Fitting an antibody to a mixed nonpolar and polar surface on an Aliivibrio protein

The target is a putative DNA-damage-inducible protein from Aliivibrio, and the sequence used here may be only one domain of it. The binder is an antibody Fv with a heavy chain (HC) and a light chain (LC). The site poses a mixed chemical problem: nonpolar side chains lie beside exposed backbone groups and a few charges, so a binder has to bury grease without leaving polar groups unpaired. Every structure and outcome below comes from computation; nothing here has been tested at the bench.

Target sequence: MIYFPYILYKNVLVIYTVNCEVIMRIEMILNSALLPKNGTALIQQEMECRVWQRYPDARIRLRKGTSNHLEIYAPKNDKEAANKLIEEMFNDAEEWLYV

Starting design: VH: QVQLVQSGAEVKKPGSSVKVSCKASGYDITDNNIHWVRQAPGQGLEWIGYIDTEDDVTEYNQKFKDKATITADESTNTAYMELSSLRSEDTAVYYCARAILSRSYWGQGTLVTVSS VL: DIQMTQSPSTLSASVGDRVTITCSASSSISWLHWYQQKPGKAPKLLIYTVSKLESGVPARFSGSGSGTEFTLTISSLQPDDFATYYCHQTQSLPLTFGQGTKVEVK

Structure prediction before any mutation:
Amino acid sequence: MIYFPYILYKNVLVIYTVNCEVIMRIEMILNSALLPKNGTALIQQEMECRVWQRYPDARIRLRKGTSNHLEIYAPKNDKEAANKLIEEMFNDAEEWLYV
Amino acid sequence: QVQLVQSGAEVKKPGSSVKVSCKASGYDITDNNIHWVRQAPGQGLEWIGYIDTEDDVTEYNQKFKDKATITADESTNTAYMELSSLRSEDTAVYYCARAILSRSYWGQGTLVTVSS
Amino acid sequence: DIQMTQSPSTLSASVGDRVTITCSASSSISWLHWYQQKPGKAPKLLIYTVSKLESGVPARFSGSGSGTEFTLTISSLQPDDFATYYCHQTQSLPLTFGQGTKVEVK
Repeated sequence: MIYFPYILYKNVLVIYTVNCEVIMRIEMILNSALLPKNGTALIQQEMECRVWQRYPDARIRLRKGTSNHLEIYAPKNDKEAANKLIEEMFNDAEEWLYV
Repeated sequence: QVQLVQSGAEVKKPGSSVKVSCKASGYDITDNNIHWVRQAPGQGLEWIGYIDTEDDVTEYNQKFKDKATITADESTNTAYMELSSLRSEDTAVYYCARAILSRSYWGQGTLVTVSS
Repeated sequence: DIQMTQSPSTLSASVGDRVTITCSASSSISWLHWYQQKPGKAPKLLIYTVSKLESGVPARFSGSGSGTEFTLTISSLQPDDFATYYCHQTQSLPLTFGQGTKVEVK
């Protein structure tokens, strides 16, 4: 993306708003030993609800395994923000992950 | 009120087997996994394994894979753990626990004593 | 397997003391919990996910740490707090506990 302020002075906002956006990718492994009934689906749904409000194009993939693991592929500030959203989601688990 | 109530204490001879029960009330055992943990006298806690009663899946700590067998009966809302070929070092309190992510809820424990 | 090492193994303390127990993991974890156990009783969850207090646990208990090093702190020890404390990880199978720290009357 290239911006040319001189030739597009009144269009500076339009040109500068044409940015290469990095599409966020979130990949999570969930420890099967600790999941409640329908746990993967409930976690997927809640994560989509919270993450897509800010990152509507984010790709979210969950799978079961023998460990908990989270990878977020995004620029540093977006990675930190998404990490915080996911922490808050799990901190609120009693509200959306009922038995 | 969610509760896990375990069967009473057992005294067994070496070479025999024992089956400990863990009855759930206040929730359906298909909703959460049941884990088993042991504690030898004066010792710490050791994780044995778990059962996912919905999918009928079990996983064991490698240390116990030839010692313990974990099962469940959904119709009685009860999980079981059978210990085979008992030895004196199997003397311990055995707990069942309901686990959800970071949280857990424990039965009262069952003392299994193995002595000649 | 993730090994959990607690320090100290035994701690003598008086009512009112600040008590600190440490837990070291053999690899980096985020799913670290603390349990209290009294003789003849099942372990009781105190703190889950490093720093969150379980319902009904007094505010004098706190947890902190990240990576491989974690701490349980009792800000002002009460008579009810003489017990054995365990750290526990649910990061990966097999699930593991620390060896325990017995807090006893000085």

Residues are numbered sequentially along each chain. The target offers a loop from Asn31 to Lys37, a strand edge around Thr66 to Asn68, a helix carrying Phe90, Asn91, Ala93 and Glu94, and a tail from Leu97 to Val99. The starting HC covers the first loop, the helix and the tail, while the LC lies mostly along the strand edge. Each variant below is compared with the running best, which at first is the starting design.

1. Q: What happens with HC Glu54→Met and HC Leu101→Ile? Glu54 lies against target Lys37; Leu101 packs on target Phe90 and Leu97 and shares a backbone hydrogen bond with Leu34.
A: A large predicted loss, so the starting design stays the running best. Neither new side chain settles into a reliable modelled position. Met gives up a negative charge beside a lysine, which may contribute, but the two edits cannot be separated.

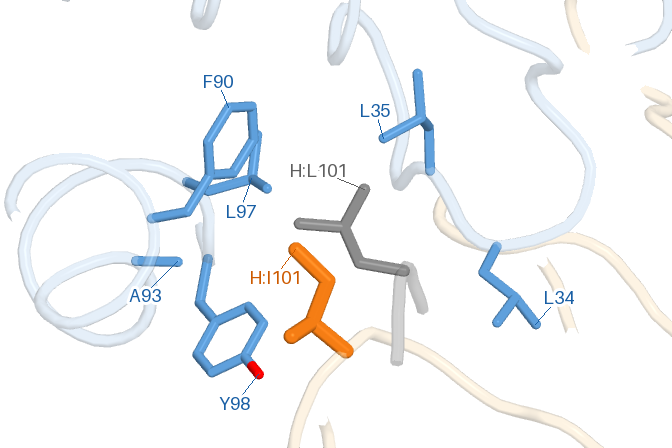
HC Leu101→Ile with target Leu34, Leu35, Phe90, Ala93, Leu97 and Tyr98; old side chain gray, new one orange, target residues blue. The close-ups each come from a single predicted structure, whose polar contacts are dashed; the discussion ignores those that don't recur across predictions.

2. Q: How does the complex respond to HC Tyr50→Arg with HC Arg103→Lys? Tyr50 packs on target Ala33, and Arg103 forms a salt bridge with target Glu94.
A: This pair is predicted to destabilize the complex strongly, and neither edit is kept. Arg50 gains a hydrogen bond to target Ser32 and Lys103 keeps the salt bridge, yet the pose shifts and HC Asn33 loses its bond to the backbone of Ala33. Losing the aromatic ring at 50 is a plausible cause.

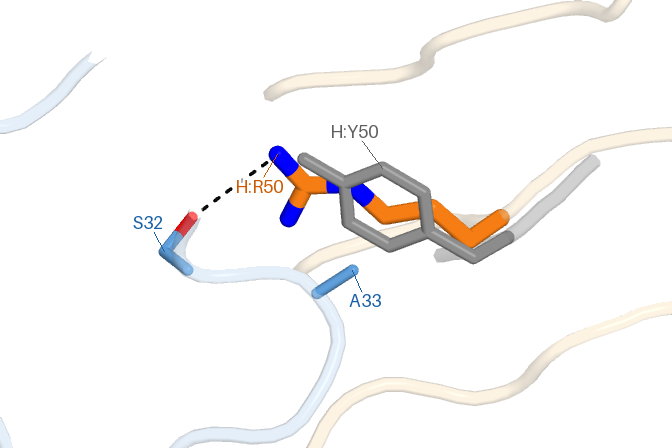
HC Tyr50→Arg with target Ser32 and Ala33.

3. Q: Can the LC take Leu93→Phe and Leu95→Met? Leu93 packs on target Ala33 and Thr66 and pairs with Thr66 backbone to backbone; Leu95 makes only slight contact with Asn31 and Leu34.
A: The predicted loss is again large, and the running best is unchanged. The model is unsure where either new side chain goes. Phe is bulkier than Leu and may not fit against Ala33 and Thr66, though Met95 could share the blame.

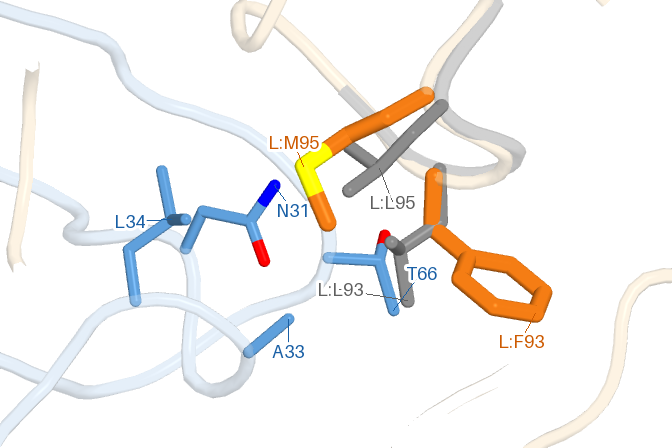
LC Leu93→Phe and LC Leu95→Met with target Asn31, Ala33, Leu34 and Thr66.

4. Q: What do HC Tyr50→Ile and LC Trp31→Phe do? Tyr50 rests on target Ala33, and Trp31 covers target Asn68.
A: Predicted binding falls sharply, and both edits are dropped. No dependable contacts can be read for Ile50 or Phe31. Each edit shrinks an aromatic residue or removes it, so lost contact area is a reasonable guess.

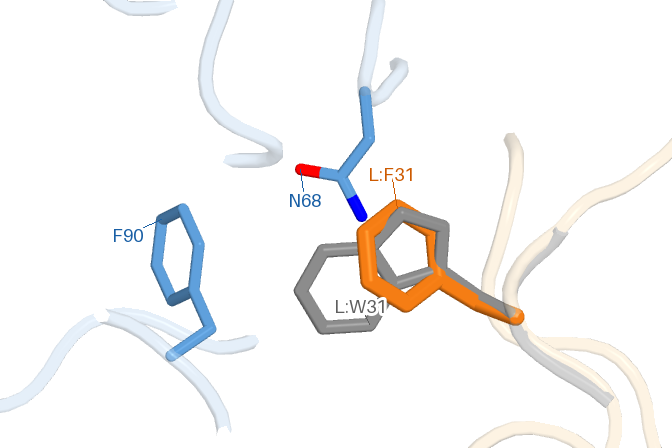
LC Trp31→Phe laid onto the earlier design's pose, with target Asn68 and Phe90.

5. Q: And HC Tyr50→Gly with HC Glu54→Arg? The old residues touch target Ala33 and Lys37 respectively.
A: The variant is predicted to destabilize the complex by a wide margin, so the starting design still leads. Neither position is modelled with confidence. Gly has no side chain to pack, and Arg brings a positive charge towards Lys37; either could hurt.

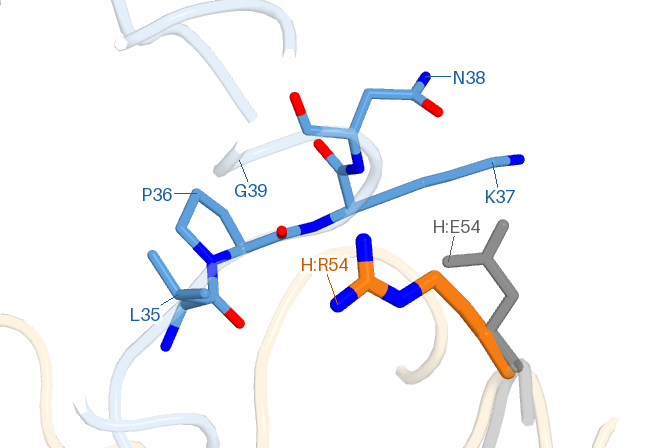
HC Glu54→Arg laid onto the earlier design's pose, with target Leu35, Pro36, Lys37, Asn38 and Gly39.

6. Q: What if HC Asp31→Ile and HC Asn32→Leu make the first HC loop more nonpolar? Asp31 bonds to target Lys37 backbone to backbone, and Asn32 makes only slight contact with Pro36.
A: The predicted effect is neutral, and the edits are not carried forward. Ile31 keeps the backbone bond, Leu32 now packs on Pro36, and HC Ile100 adds contact with Leu97. The bond at 31 probably survives because it does not involve the side chain.

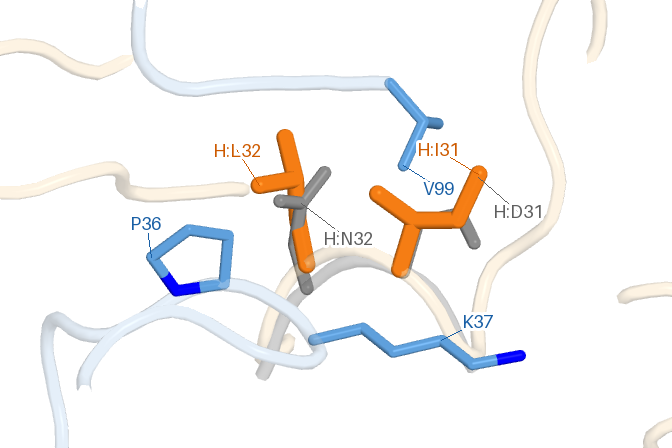
HC Asp31→Ile and HC Asn32→Leu with target Pro36, Lys37 and Val99.

7. Q: Do edits away from the target matter? This variant combines HC Ile34→Phe and LC Glu54→Ala, and neither old residue has a steady contact with the target.
A: There is a clear predicted loss, and the running best holds. The new residues do not touch the target either, but contacts change around them: the backbone bonds of HC Asp31 to Lys37 and HC Leu101 to Leu34 disappear, as does LC Leu93's packing on Ala33. New contacts to Lys37, Leu35 and Tyr98 do not make up for this. Phe is larger than Ile and may disturb the HC loops from within.

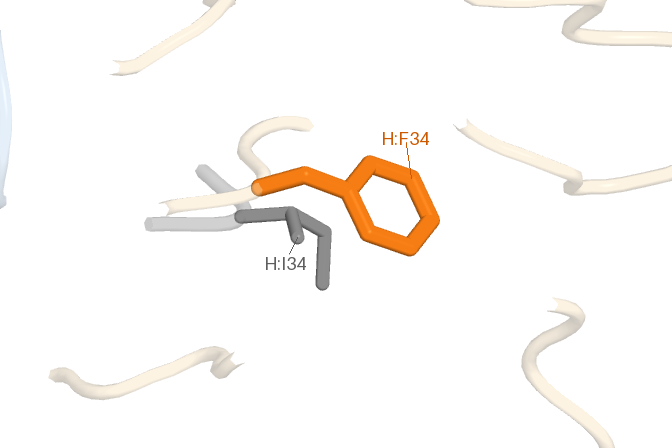
HC Ile34→Phe, with no target residue close enough to be drawn.

8. Q: How do HC Leu101→Val and LC Leu95→Val fare? Leu101 packs on target Phe90 and Leu97 and bonds to the Leu34 backbone; Leu95 sits lightly near Asn31 and Leu34.
A: Badly, with a large predicted loss, and neither is adopted. The modelled placement of both valines is unreliable. Val is smaller than Leu, so it may fill the nonpolar surface less well.

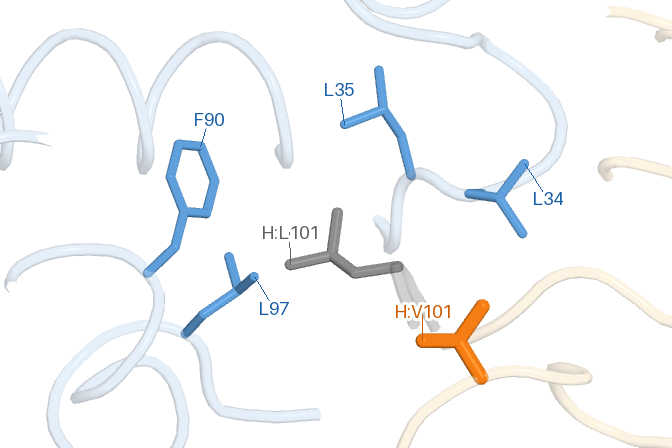
HC Leu101→Val laid onto the earlier design's pose, with target Leu34, Leu35, Phe90 and Leu97.

9. Q: What follows from HC Asn33→Met and LC Trp31→Phe? The Asn33 side chain hydrogen-bonds to the backbone of target Ser32 and Ala33, and Trp31 packs on Asn68.
A: A steep predicted drop in binding, leaving the starting design in place. The model cannot place either replacement firmly. Met is a poor substitute for Asn's hydrogen bonding, though the smaller ring at LC 31 may also cost something.

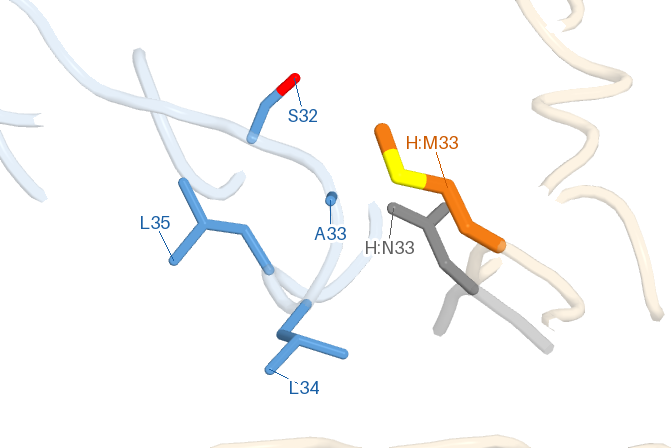
HC Asn33→Met with target Ser32, Ala33, Leu34 and Leu35.

10. Q: Does HC Tyr50→Arg behave differently beside HC Ile100→Leu? Tyr50 packs on target Ala33 and Ile100 on target Pro36.
A: No, the predicted loss is large, and the running best does not change. Neither new contact set is trustworthy. Leu and Ile are similar in size and polarity, so replacing the aromatic Tyr looks the more drastic change, but this pair alone does not prove it.

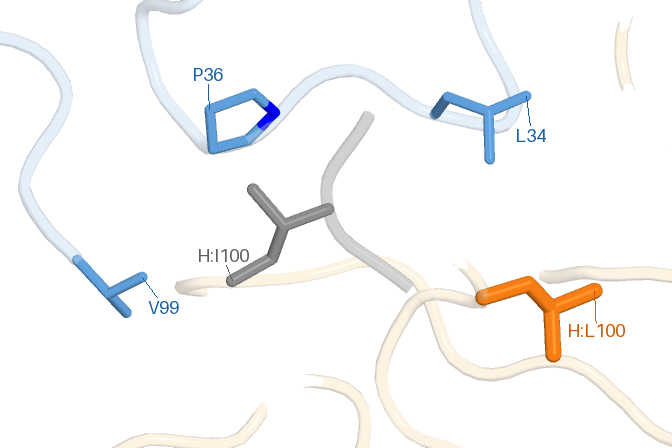
HC Ile100→Leu laid onto the earlier design's pose, with target Leu34, Pro36 and Val99.

11. Q: What is the effect of HC Asn33→Leu with HC Arg103→Asp? Asn33 bonds to the backbone of target Ser32 and Ala33; Arg103 pairs with target Glu94.
A: The complex is predicted to be strongly destabilized, and both edits are discarded. Neither side chain has a confident modelled position. Leu cannot make Asn's hydrogen bonds, and Asp would put a negative charge near Glu94, so both edits may hurt.

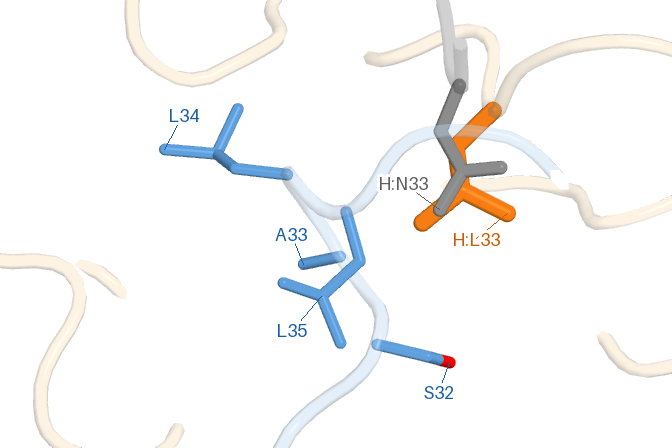
HC Asn33→Leu with target Ser32, Ala33, Leu34 and Leu35.

12. Q: What do HC Asn32→Tyr and HC Ile100→Thr change? Asn32 has only slight contact with target Pro36, while Ile100 packs on it.
A: This variant is predicted to stabilize the complex, and both edits carry forward in a new running best. Tyr32 now packs on Pro36 and Thr100 on Tyr98. HC Ser102 gains contact with Glu94, and the HC Leu101 backbone switches its bond from Leu34 to Tyr98. HC Asp55 loses a salt bridge with Lys64, and Leu101 loses its packing on Leu97. The larger aromatic at 32 probably helps cover Pro36, but credit belongs to the pair.

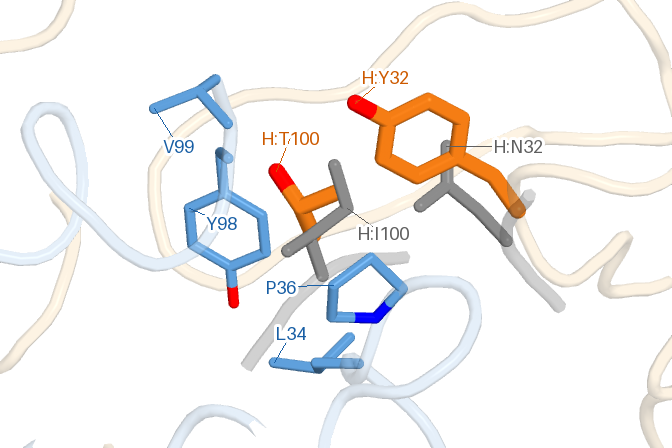
HC Asn32→Tyr and HC Ile100→Thr with target Leu34, Pro36, Tyr98 and Val99.

13. Q: Starting from that design, what do HC Asn33→Glu and LC Gln91→Phe do? Asn33 bonds to the backbone of target Ser32 and Ala33. Gln91 bonds to Asn68 through both its backbone and its side chain, and its backbone also reaches Asn31.
A: Predicted binding drops heavily, and the Tyr32/Thr100 design remains the running best. Both new side chains are poorly defined in the model. Glu is longer than Asn and charged, and Phe cannot replace Gln's side-chain hydrogen bond; the contacts do not show how the loss divides between them.

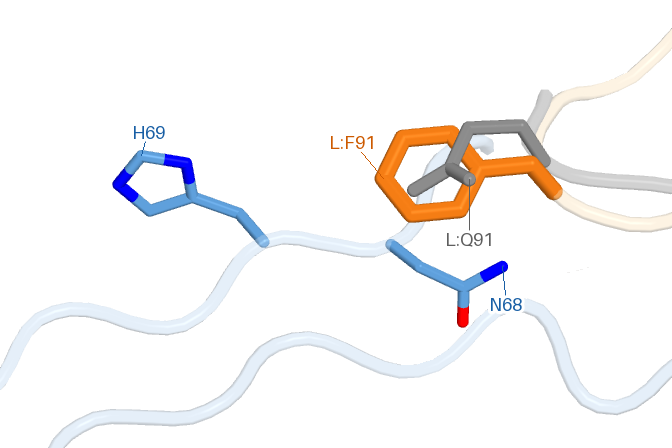
LC Gln91→Phe with target Asn68 and His69.

14. Q: How does HC Thr100→Leu work with HC Arg103→Asn? Thr100 packs on target Tyr98, and Arg103 holds its salt bridge with Glu94.
A: It brings a large predicted loss, so Thr100 and Arg103 stay. Leu100 actually touches more of the target, packing on Pro36, Leu97 and Tyr98, but Asn103 has only slight contact with Leu34, and HC Tyr50 no longer packs on Ser32. The uncharged Asn cannot form the salt bridge, which may be part of the cost.

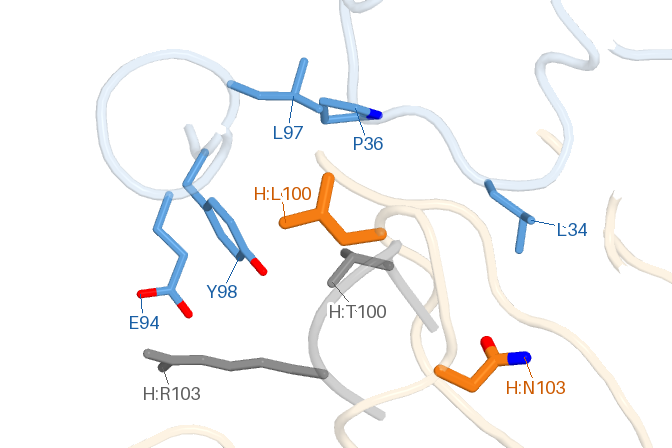
HC Thr100→Leu and HC Arg103→Asn with target Leu34, Pro36, Glu94, Leu97 and Tyr98.

15. Q: What about HC Tyr32→Phe and HC Arg103→Tyr? Tyr32 packs on target Pro36, and Arg103 pairs with Glu94.
A: The model sees essentially no difference, and the running best is retained. Phe32 packs on Pro36 and Tyr98, as an aromatic ring plausibly would. Tyr103 finds no steady contact, HC Ser102 lets go of Glu94, and LC Gln91 loses its bond to Asn31, while LC Thr49 gains one to Asn91. The contacts do not fully explain why losing the salt bridge costs so little here.

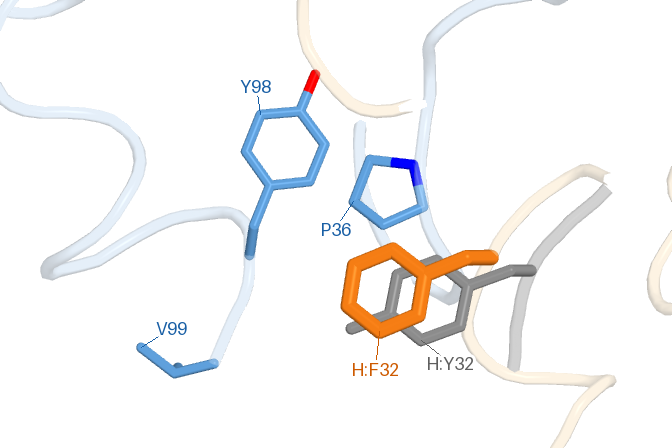
HC Tyr32→Phe with target Pro36, Tyr98 and Val99.

16. Q: What do HC Ala99→Leu and HC Leu101→Ile do together? Ala99 has slight contact with target Ala33 and Leu34; Leu101 packs on Tyr98 and bonds to it through its backbone.
A: A clear predicted gain, and both edits join the running best. Ile101 now packs on Leu34, Phe90, Ala93 and Leu97, while Leu99 still makes only slight contact. HC Asp31 and Tyr32 reach Val99, and LC Tyr48 bonds to the backbone of Asn91. The price is the loss of Leu101's bond to Tyr98, Thr100's packing there and Ser102's hydrogen bond to Glu94. Wider nonpolar contact at 101 is the likely benefit, though Leu99 may assist.

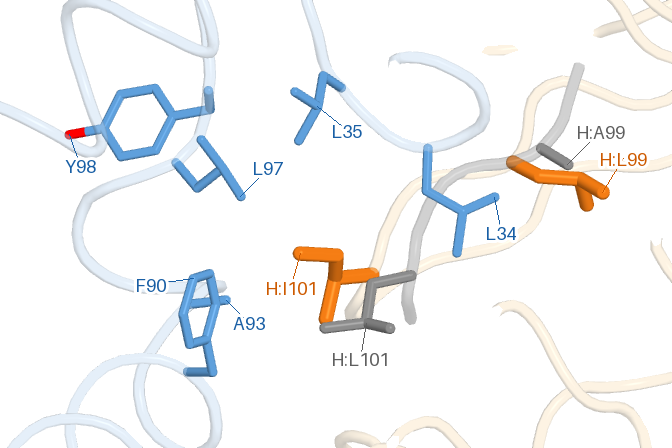
HC Ala99→Leu and HC Leu101→Ile with target Leu34, Leu35, Phe90, Ala93, Leu97 and Tyr98.

17. Q: Can HC Leu99→Met and LC Tyr48→His adjust this design? Leu99 sits lightly near target Ala33 and Leu34; Tyr48 packs on Asn91 and bonds to its backbone.
A: The prediction barely moves, and neither edit is adopted. Met99 packs on Leu34, while His48 keeps the packing on Asn91 but loses the hydrogen bond. One small gain and one small loss may cancel.

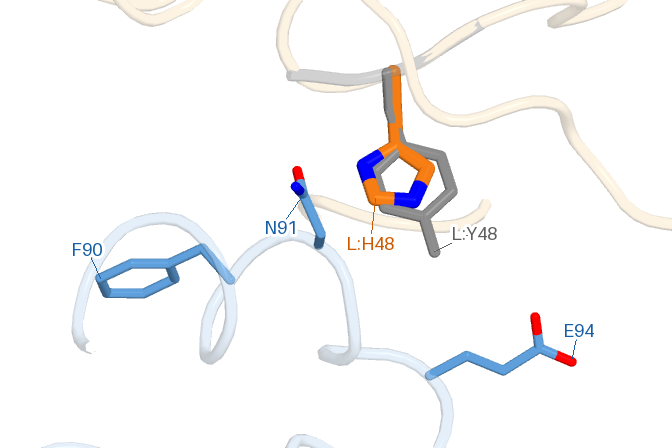
LC Tyr48→His with target Phe90, Asn91 and Glu94.

18. Q: What do HC Thr30→Gln and HC Arg103→His do? Thr30 makes slight contact with target Lys37, and Arg103 forms the salt bridge with Glu94.
A: The pair is predicted to destabilize the complex, by a plain margin, and is not kept. Gln30 still has only slight contact. His103 hydrogen-bonds to Glu94 and packs on it and Tyr98, but HC Asp31 loses its salt bridge with Lys37 and its contact with Val99, and Tyr32 loses its bond to the Val99 backbone. His is usually less positively charged than Arg, so it may pair less strongly with Glu94.

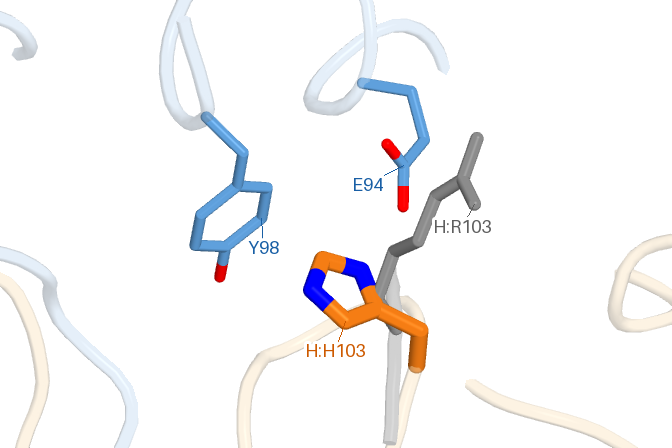
HC Arg103→His with target Glu94 and Tyr98.

The overall best is therefore the design from variant 16, which carries HC Asn32→Tyr, Ala99→Leu, Ile100→Thr and Leu101→Ile. Its predicted gain over the starting design is large.

Final design: VH: QVQLVQSGAEVKKPGSSVKVSCKASGYDITDYNIHWVRQAPGQGLEWIGYIDTEDDVTEYNQKFKDKATITADESTNTAYMELSSLRSEDTAVYYCARLTISRSYWGQGTLVTVSS VL: DIQMTQSPSTLSASVGDRVTITCSASSSISWLHWYQQKPGKAPKLLIYTVSKLESGVPARFSGSGSGTEFTLTISSLQPDDFATYYCHQTQSLPLTFGQGTKVEVK

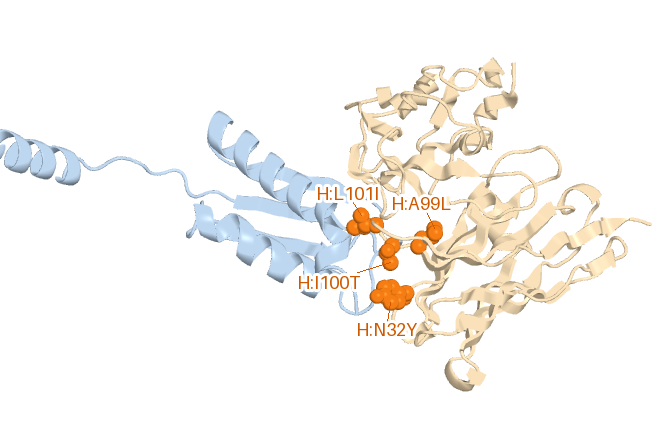
The whole final complex, target pale blue and binder pale orange, with the side chains that differ from the start as orange spheres.

What does this target want from a binder? The predictions favor a nonpolar residue at HC 101, set among Leu34, Phe90, Ala93 and Leu97. Ile does well there only in the later design, beside Leu99; Ile and Val both fare badly in the original setting, each with a partner edit. HC 32 suits an aromatic residue against Pro36, and Tyr can also reach the Val99 backbone. At HC 100, Thr belongs to a winning pair, while Leu appears only in losing ones.

Polar partners matter too. HC Asn33 serves the backbone of Ser32 and Ala33, and Met, Leu and Glu all accompany large predicted losses. HC Tyr50 is best left aromatic, since Arg, Ile and Gly each come with a large predicted loss as well. Near Lys37, keeping Glu at HC 54 looks wiser than Met or Arg. Arg at HC 103 answers Glu94, and Asp there is a poor choice on charge grounds, yet the neutral result with Tyr shows that the salt bridge is not clearly essential.

On the LC, the predictions favor keeping Trp31 and Gln91 at Asn68, and Leu93 and Leu95 near Thr66 and Ala33. Because every variant pairs two edits, these are cautious preferences for single positions, not proven rules.